# Designing a minibinder for a Shewanella LON domain protein

The target is an ATP-dependent protease La (LON) domain protein from Shewanella. The site studied here combines helical surfaces around Val124 and Leu153, a loop through Pro155, the strand holding Thr18, and the C-terminal stretch around Ile180.

Target sequence: MQLALFPLPICLLPGGFTKLRIFEPRYKRLVSESLSSGMGFGLCMLGENNEPMPVATRVEIIDFEALDDGLLGISIAGIERIEILSWHSESDGLKRGEARILSPWEPSKVNKDHLLLSQRLEEVMHAFPQQQNLNQTADFNDLTWVCQRWLELLPIALVHKQQCYRQDSPDMALALLEQIIEKE

Starting binder, 65 residues: MRRRKIEFVLGLGQVFETEAVEKDNSVYAALKLPDGTVIRFRFEGISLDDFFDQAQERLEFFRRN

This is the structural model for those sequences.
């Protein structure tokens, strides 16, 4: 499938939510096309030379508003894991690419060995209500969902987030998170 | 031990200042929640300078957007 691509220095995974402020004409075009097509766009972690990293997330716009400063505000939801097979820049600099849908990470139960990982995430999200999911799809008993939210939040290099996201399972992400988050 | 103030940026752009400490080829940081809970992080295999540079790039994005 063909998608407009938005490379950003952020990580958004399936089941995640964020808000973006849109000020560049090329990205106002991306928003308009995404709403018209109903296919959304590819949100890509930013690679070398400002290029999209190969595994990205197809996102959908779930809300939008004109802001007081003349900017466009959008709320986006991460829908599915995709691979960018090829891309090119259009005349205004908007990137467009051929994408394929990848296997989703399967849900799994949080077991005894991972309870702390889930509990710490819940503590963070409770302390900062603006970090909660916009449509309240949180599932602290789903280890996959927990790993995805931690990868979005943590200030680790995008290359390491990409290495985890390229895997067909959350296993690499889980191992990394257990190494980072101390059990104290 | 080397230490620096780092601004911790969460997924929706919430910024928290913490002190990052380099020890044994790792960077340690702590997130203090309003209720007094402290969540501690260890980032292995990174220098304090590199960790700061990554955090600064993330902060610049959220300040611009």
């Amino acid at each position: 499938m063909q998608l407009a691509l938005f490379p950003l220095p952020i990580c958004l995974l399936p089941g995640g939510f964020t808000k973006l402020r849109i000020f560049e004409p090329r990205y106002k075009r991306l928003v308009s096309e995404s709403l018209s097509s109903g296919m959304g766009f590819g949100l890509c972690m930013l690679g070398e030379n400002n290029e999209p990293m190969p595994v990205a997330t197809r996102v959908e716009i779930i809300d939008f508003e004109a802001l007081d400063d003349g900017l466009l505000g959008i709320s986006i939801a991460g829908i599915e894991r995709i691979e960018i097979l090829s891309w090119h820049s259009e005349s205004d600099g908007l990137k467009r690419g051929e994408a394929r849908i990848l296997s989703p990470w399967e849900p799994s139960k949080v077991n005894k060995d991972h309870l702390l990982l889930s509990q710490r995430l819940e503590e963070v999200m409770h302390a900062f209500p603006q970090q909660q999911n916009l449509n309240q799809t949180a599932d602290f008993n789903d280890l996959t969902w927990v790993c995805q939210r931690w990868l979005e939040l943590l200030p680790i290099a995008l290359v390491h987030k990409q290495q985890c996201y390229r895997q067909d399972s959350p296993d690499m992400a889980l191992a990394l998170l257990e190494q980072i988050i101390e059990k104290e | 031990m080397r230490r620096r103030k780092i601004e911790f940026v969460l997924g929706l752009g919430q910024v928290f200042e913490t002190e990052a400490v380099e020890k044994d080829n790792s960077v340690y940081a702590a997130l203090k929640l309003p209720d007094g809970t402290v969540i501690r992080f260890r980032f292995e295999g990174i220098s304090l300078d590199d960790f700061f540079d990554q955090a600064q790039e993330r902060l610049e994005f959220f300040r611009r957007n």

All structures and binding outcomes here come from computation, not experiment.

The starting binder has a four-stranded sheet and a helix. Its fourth strand pairs with the backbone of target Ile180 and Glu182 and presents Phe41 and Phe43 to hydrophobic side chains, while its helix reaches target Pro9, Ile10 and Ala157. Each candidate mutates the reference, the best design so far, and is compared with it.

## 1. Candidate Q14S/P34I/F43Y

With Q14S/P34I/F43Y, the binder's predicted hold on the target loosens sharply. Binder Ser14 still meets target Phe128, and Ile34 finds no steady partner. On the fourth strand, Tyr43 keeps target Pro155 and Ile180 but loses Ile156, while binder Phe41 loses target Trp150. The added hydroxyl may suit this nonpolar patch poorly, though the three mutations cannot be separated.

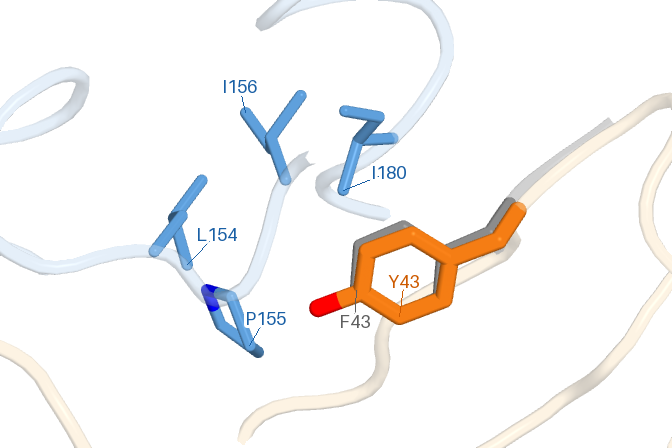
F43Y beside target Leu154, Pro155, Ile156 and Ile180, with the old side chain gray, the new one orange and target residues blue. Here and below, any dashes link polar atoms that lie close in one sampled model; only those that persist from model to model count as bonds in the text.

## 2. Candidate F8I/T37R/E44P

The predicted effect of F8I/T37R/E44P is that binding gets stronger. Binder Thr37, on the fourth strand, only grazed the target; the longer, positive Arg37 forms a salt bridge with target Glu123. Binder Ile8 covers target Pro155 as phenylalanine did, and Pro44 stays peripheral. The salt bridge is a plausible contributor, but is not tested alone. This candidate becomes the reference.

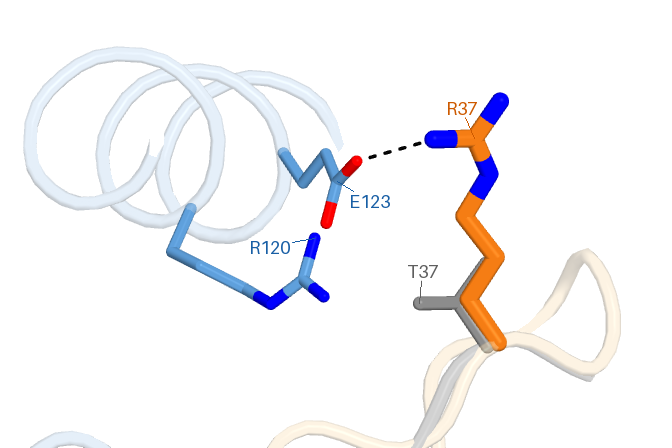
T37R with target Arg120 and Glu123.

## 3. Candidate G11Y/Q54F

Within the binder, the G11Y/Q54F change decreases predicted affinity for the target. Loop residue Gly11 made a backbone hydrogen bond with target Leu153; Tyr11 instead lies against Leu134, Glu152 and Leu153. On the binder helix, Phe54 gains packing against target Pro155, Ile156 and Ala157. More contact is evidently not enough, and these rigid rings may be awkward to accommodate.

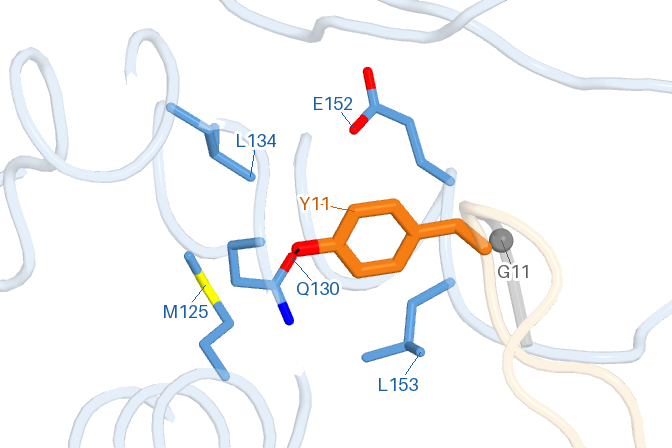
G11Y among target Met125, Gln130, Leu134, Glu152 and Leu153.

## 4. Candidate L12I/L33Y

After L12I/L33Y, the binder is predicted to bind more loosely. Its loop residue 12 moves from target Thr18 to Ile10. On the third strand, Tyr33 keeps target Ala127 but exchanges Glu123 for Val124, and binder Arg37 loses its salt bridge. The larger ring may disturb the fit against this target helix.

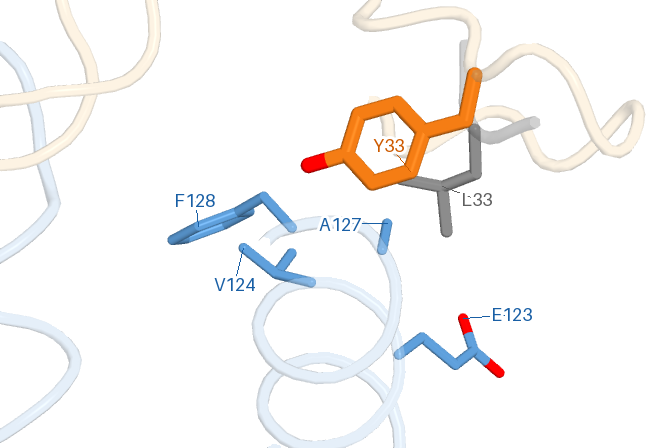
L33Y with target Glu123, Val124, Ala127 and Phe128.

## 5. Candidate R40L/F43Y/R58Q

In this model, R40L/F43Y/R58Q appears to leave the binder worse at binding the target. Binder Leu40 lacks the backbone hydrogen bond that Arg40 made with target Glu182, and Tyr43 again loses target Ile156. On the binder helix, Gln58 removes a positive charge near target Lys161 and hydrogen-bonds to the backbone of Pro9. That looks favorable, but may be outweighed by the changes on the strand.

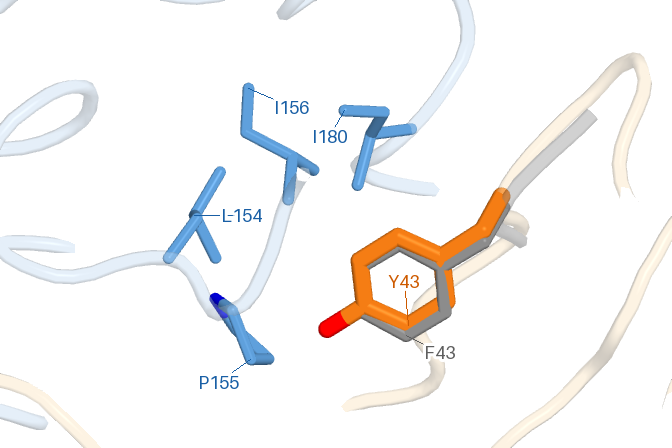
F43Y with target Leu154, Pro155, Ile156 and Ile180.

## 6. Candidate I39L/R42K/F51W

For the I39L/R42K/F51W variant, predicted affinity declines steeply. Binder Leu39 keeps target Val124 but loses Arg120. Lys42 preserves the backbone bond to target Ile180, and Trp51, like the phenylalanine before it, only brushes Pro155. Elsewhere, binder Leu31, Leu33 and Arg40 lose contacts, despite gains at Leu10, Gln14 and Phe16. These conservative mutations seem to unsettle the sheet's fit.

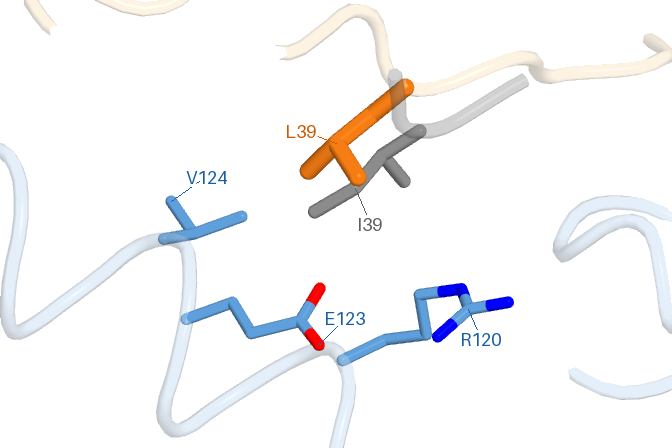
I39L with target Arg120, Glu123 and Val124.

## 7. Candidate Q14N/L31M

With Q14N/L31M, the predicted hold on the target is essentially unchanged. Binder Asn14, a shorter amide on the second strand, keeps target Phe128 and adds Gln131. Flexible, nonpolar Met31 covers target Val124 and Phe128 as leucine did. Similar chemistry preserves similar contacts, and the reference stays.

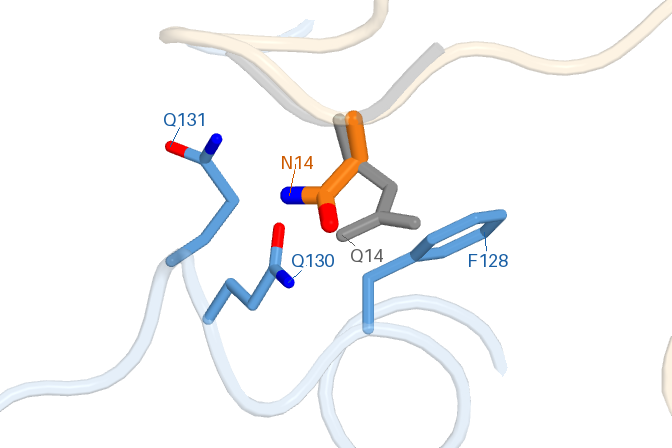
Q14N with target Phe128, Gln130 and Gln131.

## 8. Candidate R40K/R42Y/F62W

The predicted effect of R40K/R42Y/F62W is that binding gets weaker. Binder Lys40 retains the charge but loses the packing and backbone bond with target Glu182. Tyr42 still pairs with target Ile180, and Trp62 still rests on target Ile10. Binder Arg37 also comes near the like-charged target Arg120. The contacts do not single out a cause.

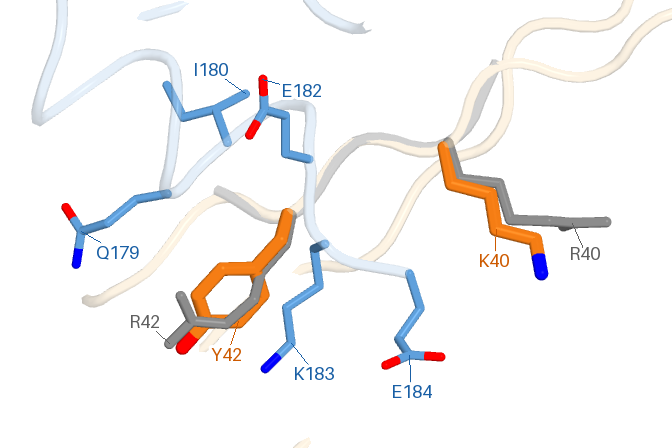
R40K and R42Y alongside target Gln179, Ile180, Glu182, Lys183 and Glu184.

## 9. Candidate L10K/F41L

Within the binder, the L10K/F41L change greatly decreases computed affinity. Binder Leu41 retains target Leu154, Ile180 and Ile181 but no longer reaches Trp150, suggesting an underfilled hydrophobic pocket. On the first strand, Lys10 largely gives up leucine's packing against target Leu153, and neighboring Gly11 loses its backbone bond there. Either mutation could be costly.

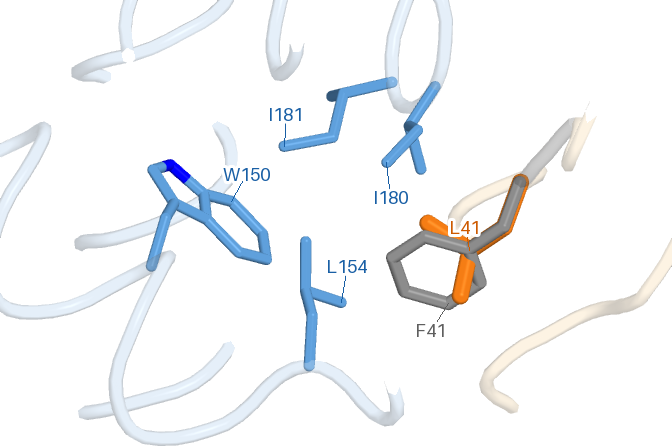
F41L with target Trp150, Leu154, Ile180 and Ile181.

## 10. Candidate L12F/R40N/F43R

After L12F/R40N/F43R, the binder is expected to bind far more loosely. Binder Phe12 leaves target Thr18 for Gln131 and Leu153, while Asn40 keeps the contacts with Glu182. Binder Arg43 touches target Ile156 and hydrogen-bonds to the Pro155 backbone, but loses the ring's packing on Pro155 and Ile180. A charged group is probably a poor substitute on this nonpolar surface.

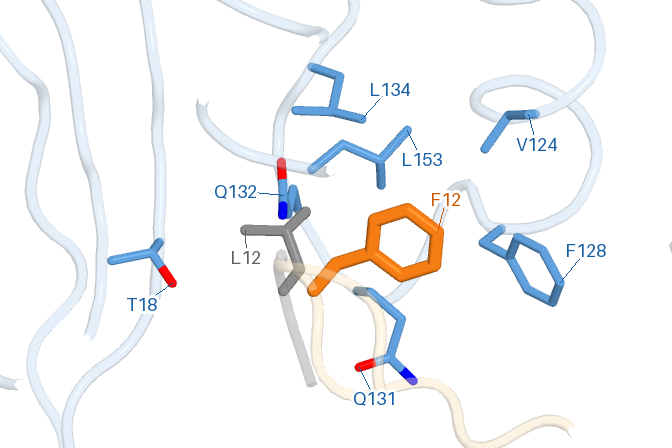
L12F among target Thr18, Val124, Phe128, Gln131, Gln132, Leu134 and Leu153.

## 11. Candidate L10I/L33A/R42E

In this model, L10I/L33A/R42E appears to leave the binder much worse at binding. Binder Ile10 keeps target Leu153 and adds Phe128, but little Ala33 loses target Glu123 and scarcely reaches Ala127. Binder Glu42 maintains the backbone bond to target Ile180 while bringing negative charge toward an acidic tail. Lost packing and charge repulsion are both possible explanations.

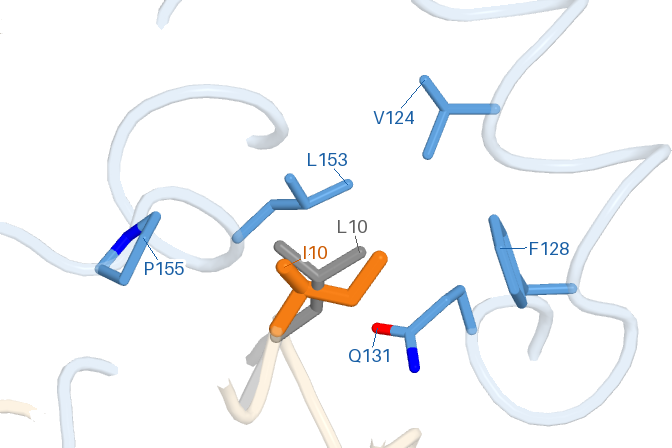
L10I with target Val124, Phe128, Gln131, Leu153 and Pro155.

## 12. Candidate R42K/R58A

For the R42K/R58A variant, predicted affinity holds steady. Binder Lys42 keeps its bond to target Ile180, which uses main-chain atoms. Binder Ala58 removes the charge near target Lys161 but makes no lasting contact. Relieving that repulsion is apparently insufficient here, and R42K seems unlikely to explain candidate 6 by itself.

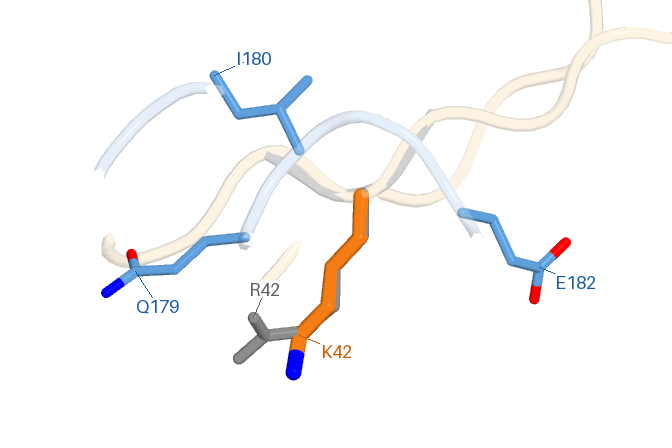
R42K with target Gln179, Ile180 and Glu182.

## 13. Candidate L10D/Q14N/R40H

With L10D/Q14N/R40H, the modelled hold on the target stays about the same. Binder Asp10 trades packing on target Leu153 for a hydrogen bond to Gln131, and Gly11 switches its backbone bond from target Leu153 to Thr18. Binder Asn14 remains on target Phe128. His40 loses the bond to target Glu182, so that bond seems dispensable, or the rearranged loop compensates.

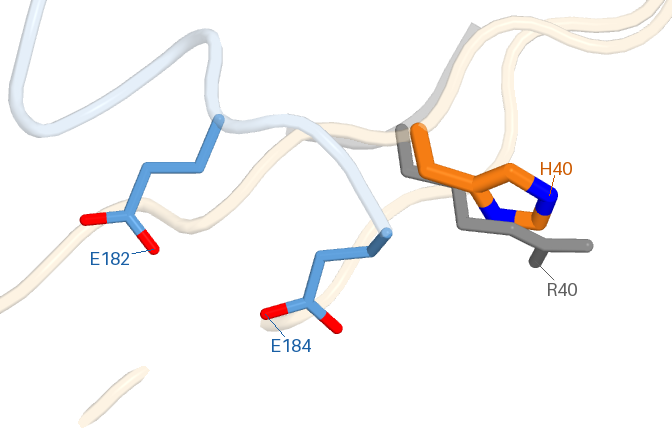
R40H with target Glu182 and Glu184.

## 14. Candidate Q14N/R58Q

The expected effect of Q14N/R58Q is that binding strengthens. Binder Asn14 keeps target Phe128, while Gln58 replaces the repulsion near target Lys161 with a hydrogen bond to the Pro9 backbone. Binder Gln54 also gains a bond to the backbone of target Pro155 and packing on Ile156. Earlier candidates with Q14N were neutral, which points toward the helix, although R58Q is never tested alone. Both mutations enter the reference.

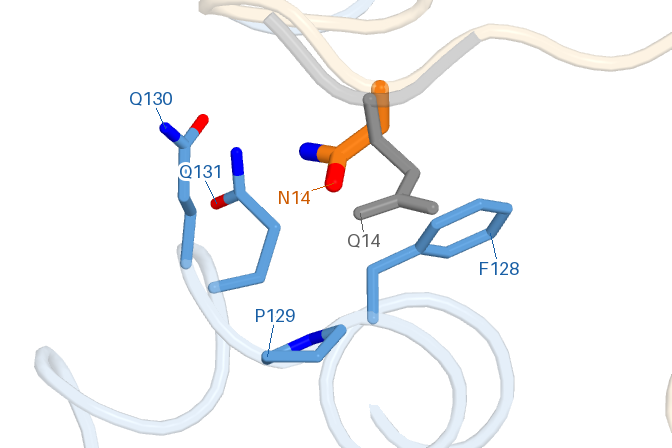
Q14N with target Phe128, Pro129, Gln130 and Gln131.

## 15. Candidate L10D/G11L/Q54N

Within the binder, the L10D/G11L/Q54N change increases predicted affinity. The binder shifts on the target, and its Asp10 withdraws from target Phe128 and mostly from Leu153. Binder Leu11 replaces glycine's bond to Leu153 with a backbone bond to target Thr18 and packs against target Ile10, Leu12 and Glu152. Leucine may fit here more readily than tyrosine did.

Binder Asn54 keeps glutamine's contacts and adds packing on target Pro155. Binder Phe16 gains target Val124 and Phe128, while Gln58 loses its bond to Pro9. Credit belongs to the combination, which becomes the reference.

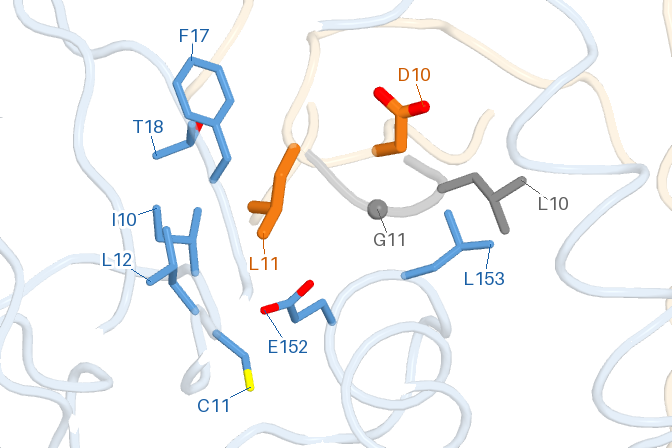
G11L and L10D, with the old binder laid onto the new pose, near target Ile10, Cys11, Leu12, Phe17, Thr18, Glu152 and Leu153.

## 16. Candidate R40E/Q58M

After R40E/Q58M, the binder is predicted to bind as before. Binder Glu40 loses its contacts with target Glu182, and Met58 exchanges packing on target Ile10 for glancing contacts nearby. Even a charge reversal at position 40 is tolerated in this pairing, suggesting that its side chain matters little. The reference stays.

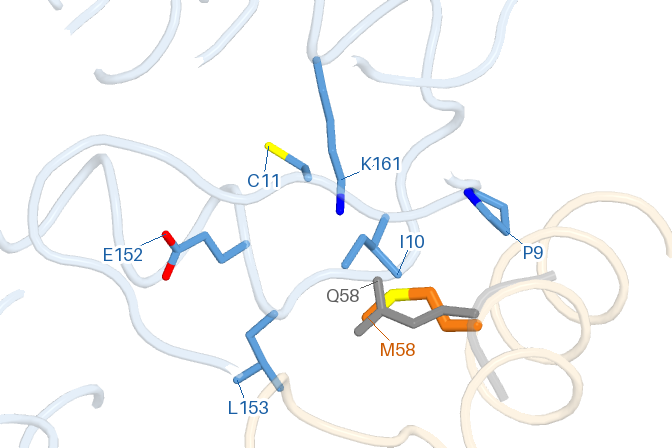
Q58M with target Pro9, Ile10, Cys11, Glu152, Leu153 and Lys161.

## 17. Candidate F43Y/Q58W

In this model, F43Y/Q58W appears to make the binder far worse at binding. Binder Tyr43 loses target Leu154 and Ile156, and Asn54 also loses Ile156. Trp58 rests on target Ile10 as glutamine did. Its bulk may contribute, but every candidate carrying Tyr43 has lost that residue's Ile156 contact and fared worse, which casts suspicion on the hydroxyl.

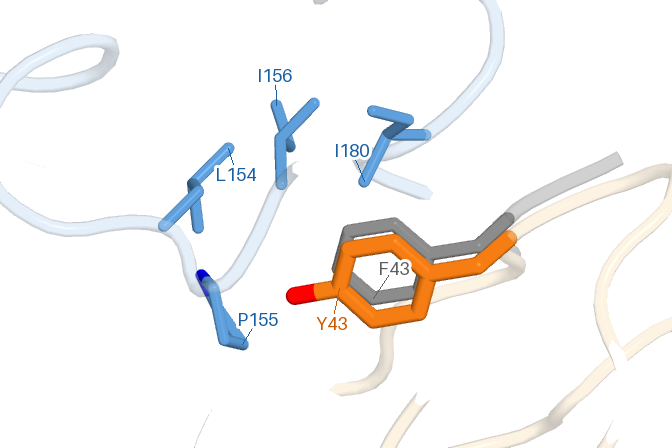
F43Y against target Leu154, Pro155, Ile156 and Ile180.

## 18. Candidate V9A/E17P/R40P

For the V9A/E17P/R40P variant, computed affinity holds steady. Binder position 9 only skims target Leu153 before and after, and position 17 has no stable partner. Binder Pro40, lacking an amide hydrogen, loses the backbone bond to target Glu182, again without an evident net penalty. The reference stays.

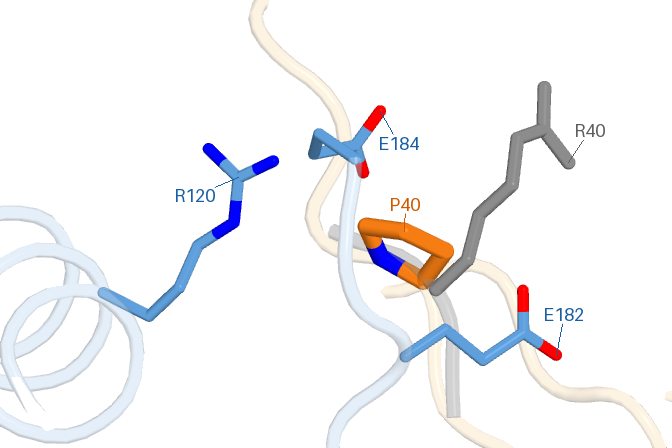
R40P with target Arg120, Glu182 and Glu184.

## What the target wants from a binder

The best design is candidate 15, carrying F8I/L10D/G11L/Q14N/T37R/E44P/Q54N/R58Q. It is predicted to bind far better than the starting design, and its interface is modelled with confidence.

Final binder sequence: MRRRKIEIVDLLGNVFETEAVEKDNSVYAALKLPDGRVIRFRFPGISLDDFFDNAQEQLEFFRRN

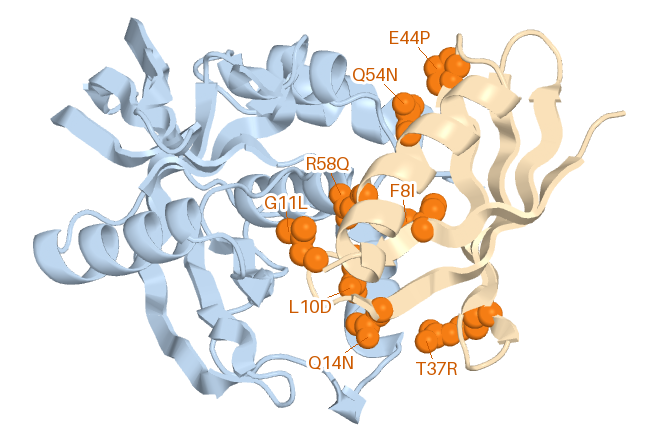
The final complex, with the target pale blue, the binder pale orange and side chains that differ from the start as orange spheres.

The predictions favor a hydrophobic core on a strand paired with the backbone of target Ile180. Binder Phe41 reaches target Trp150, Leu154, Ile180 and Ile181, while Phe43 covers Leu154 through Ile156 and Ile180. Beside them, medium aliphatic residues, Leu33 and Ile39, fit the target helix from Arg120 to Val124, and positive Arg37 complements its Glu123.

In the binder loop, the models favor Leu11, alongside Asp10, against target Ile10 and Leu12, with binder Leu12 retained. On the binder helix, they favor a small amide at 54 to bond with the backbone of target Pro155, and a neutral, moderately sized residue at 58. Binder Phe61 covers target Leu8, Pro9, Ile10 and Leu20, though it was never varied. Position 40 appears comparatively permissive.

The predictions argue against tyrosine or arginine at binder position 43, a smaller side chain at 41, tyrosine or alanine at 33, and large rings at 11, 12, 54 or 58. Because every candidate combines mutations, these preferences remain inferences, best supported for keeping phenylalanine at 43.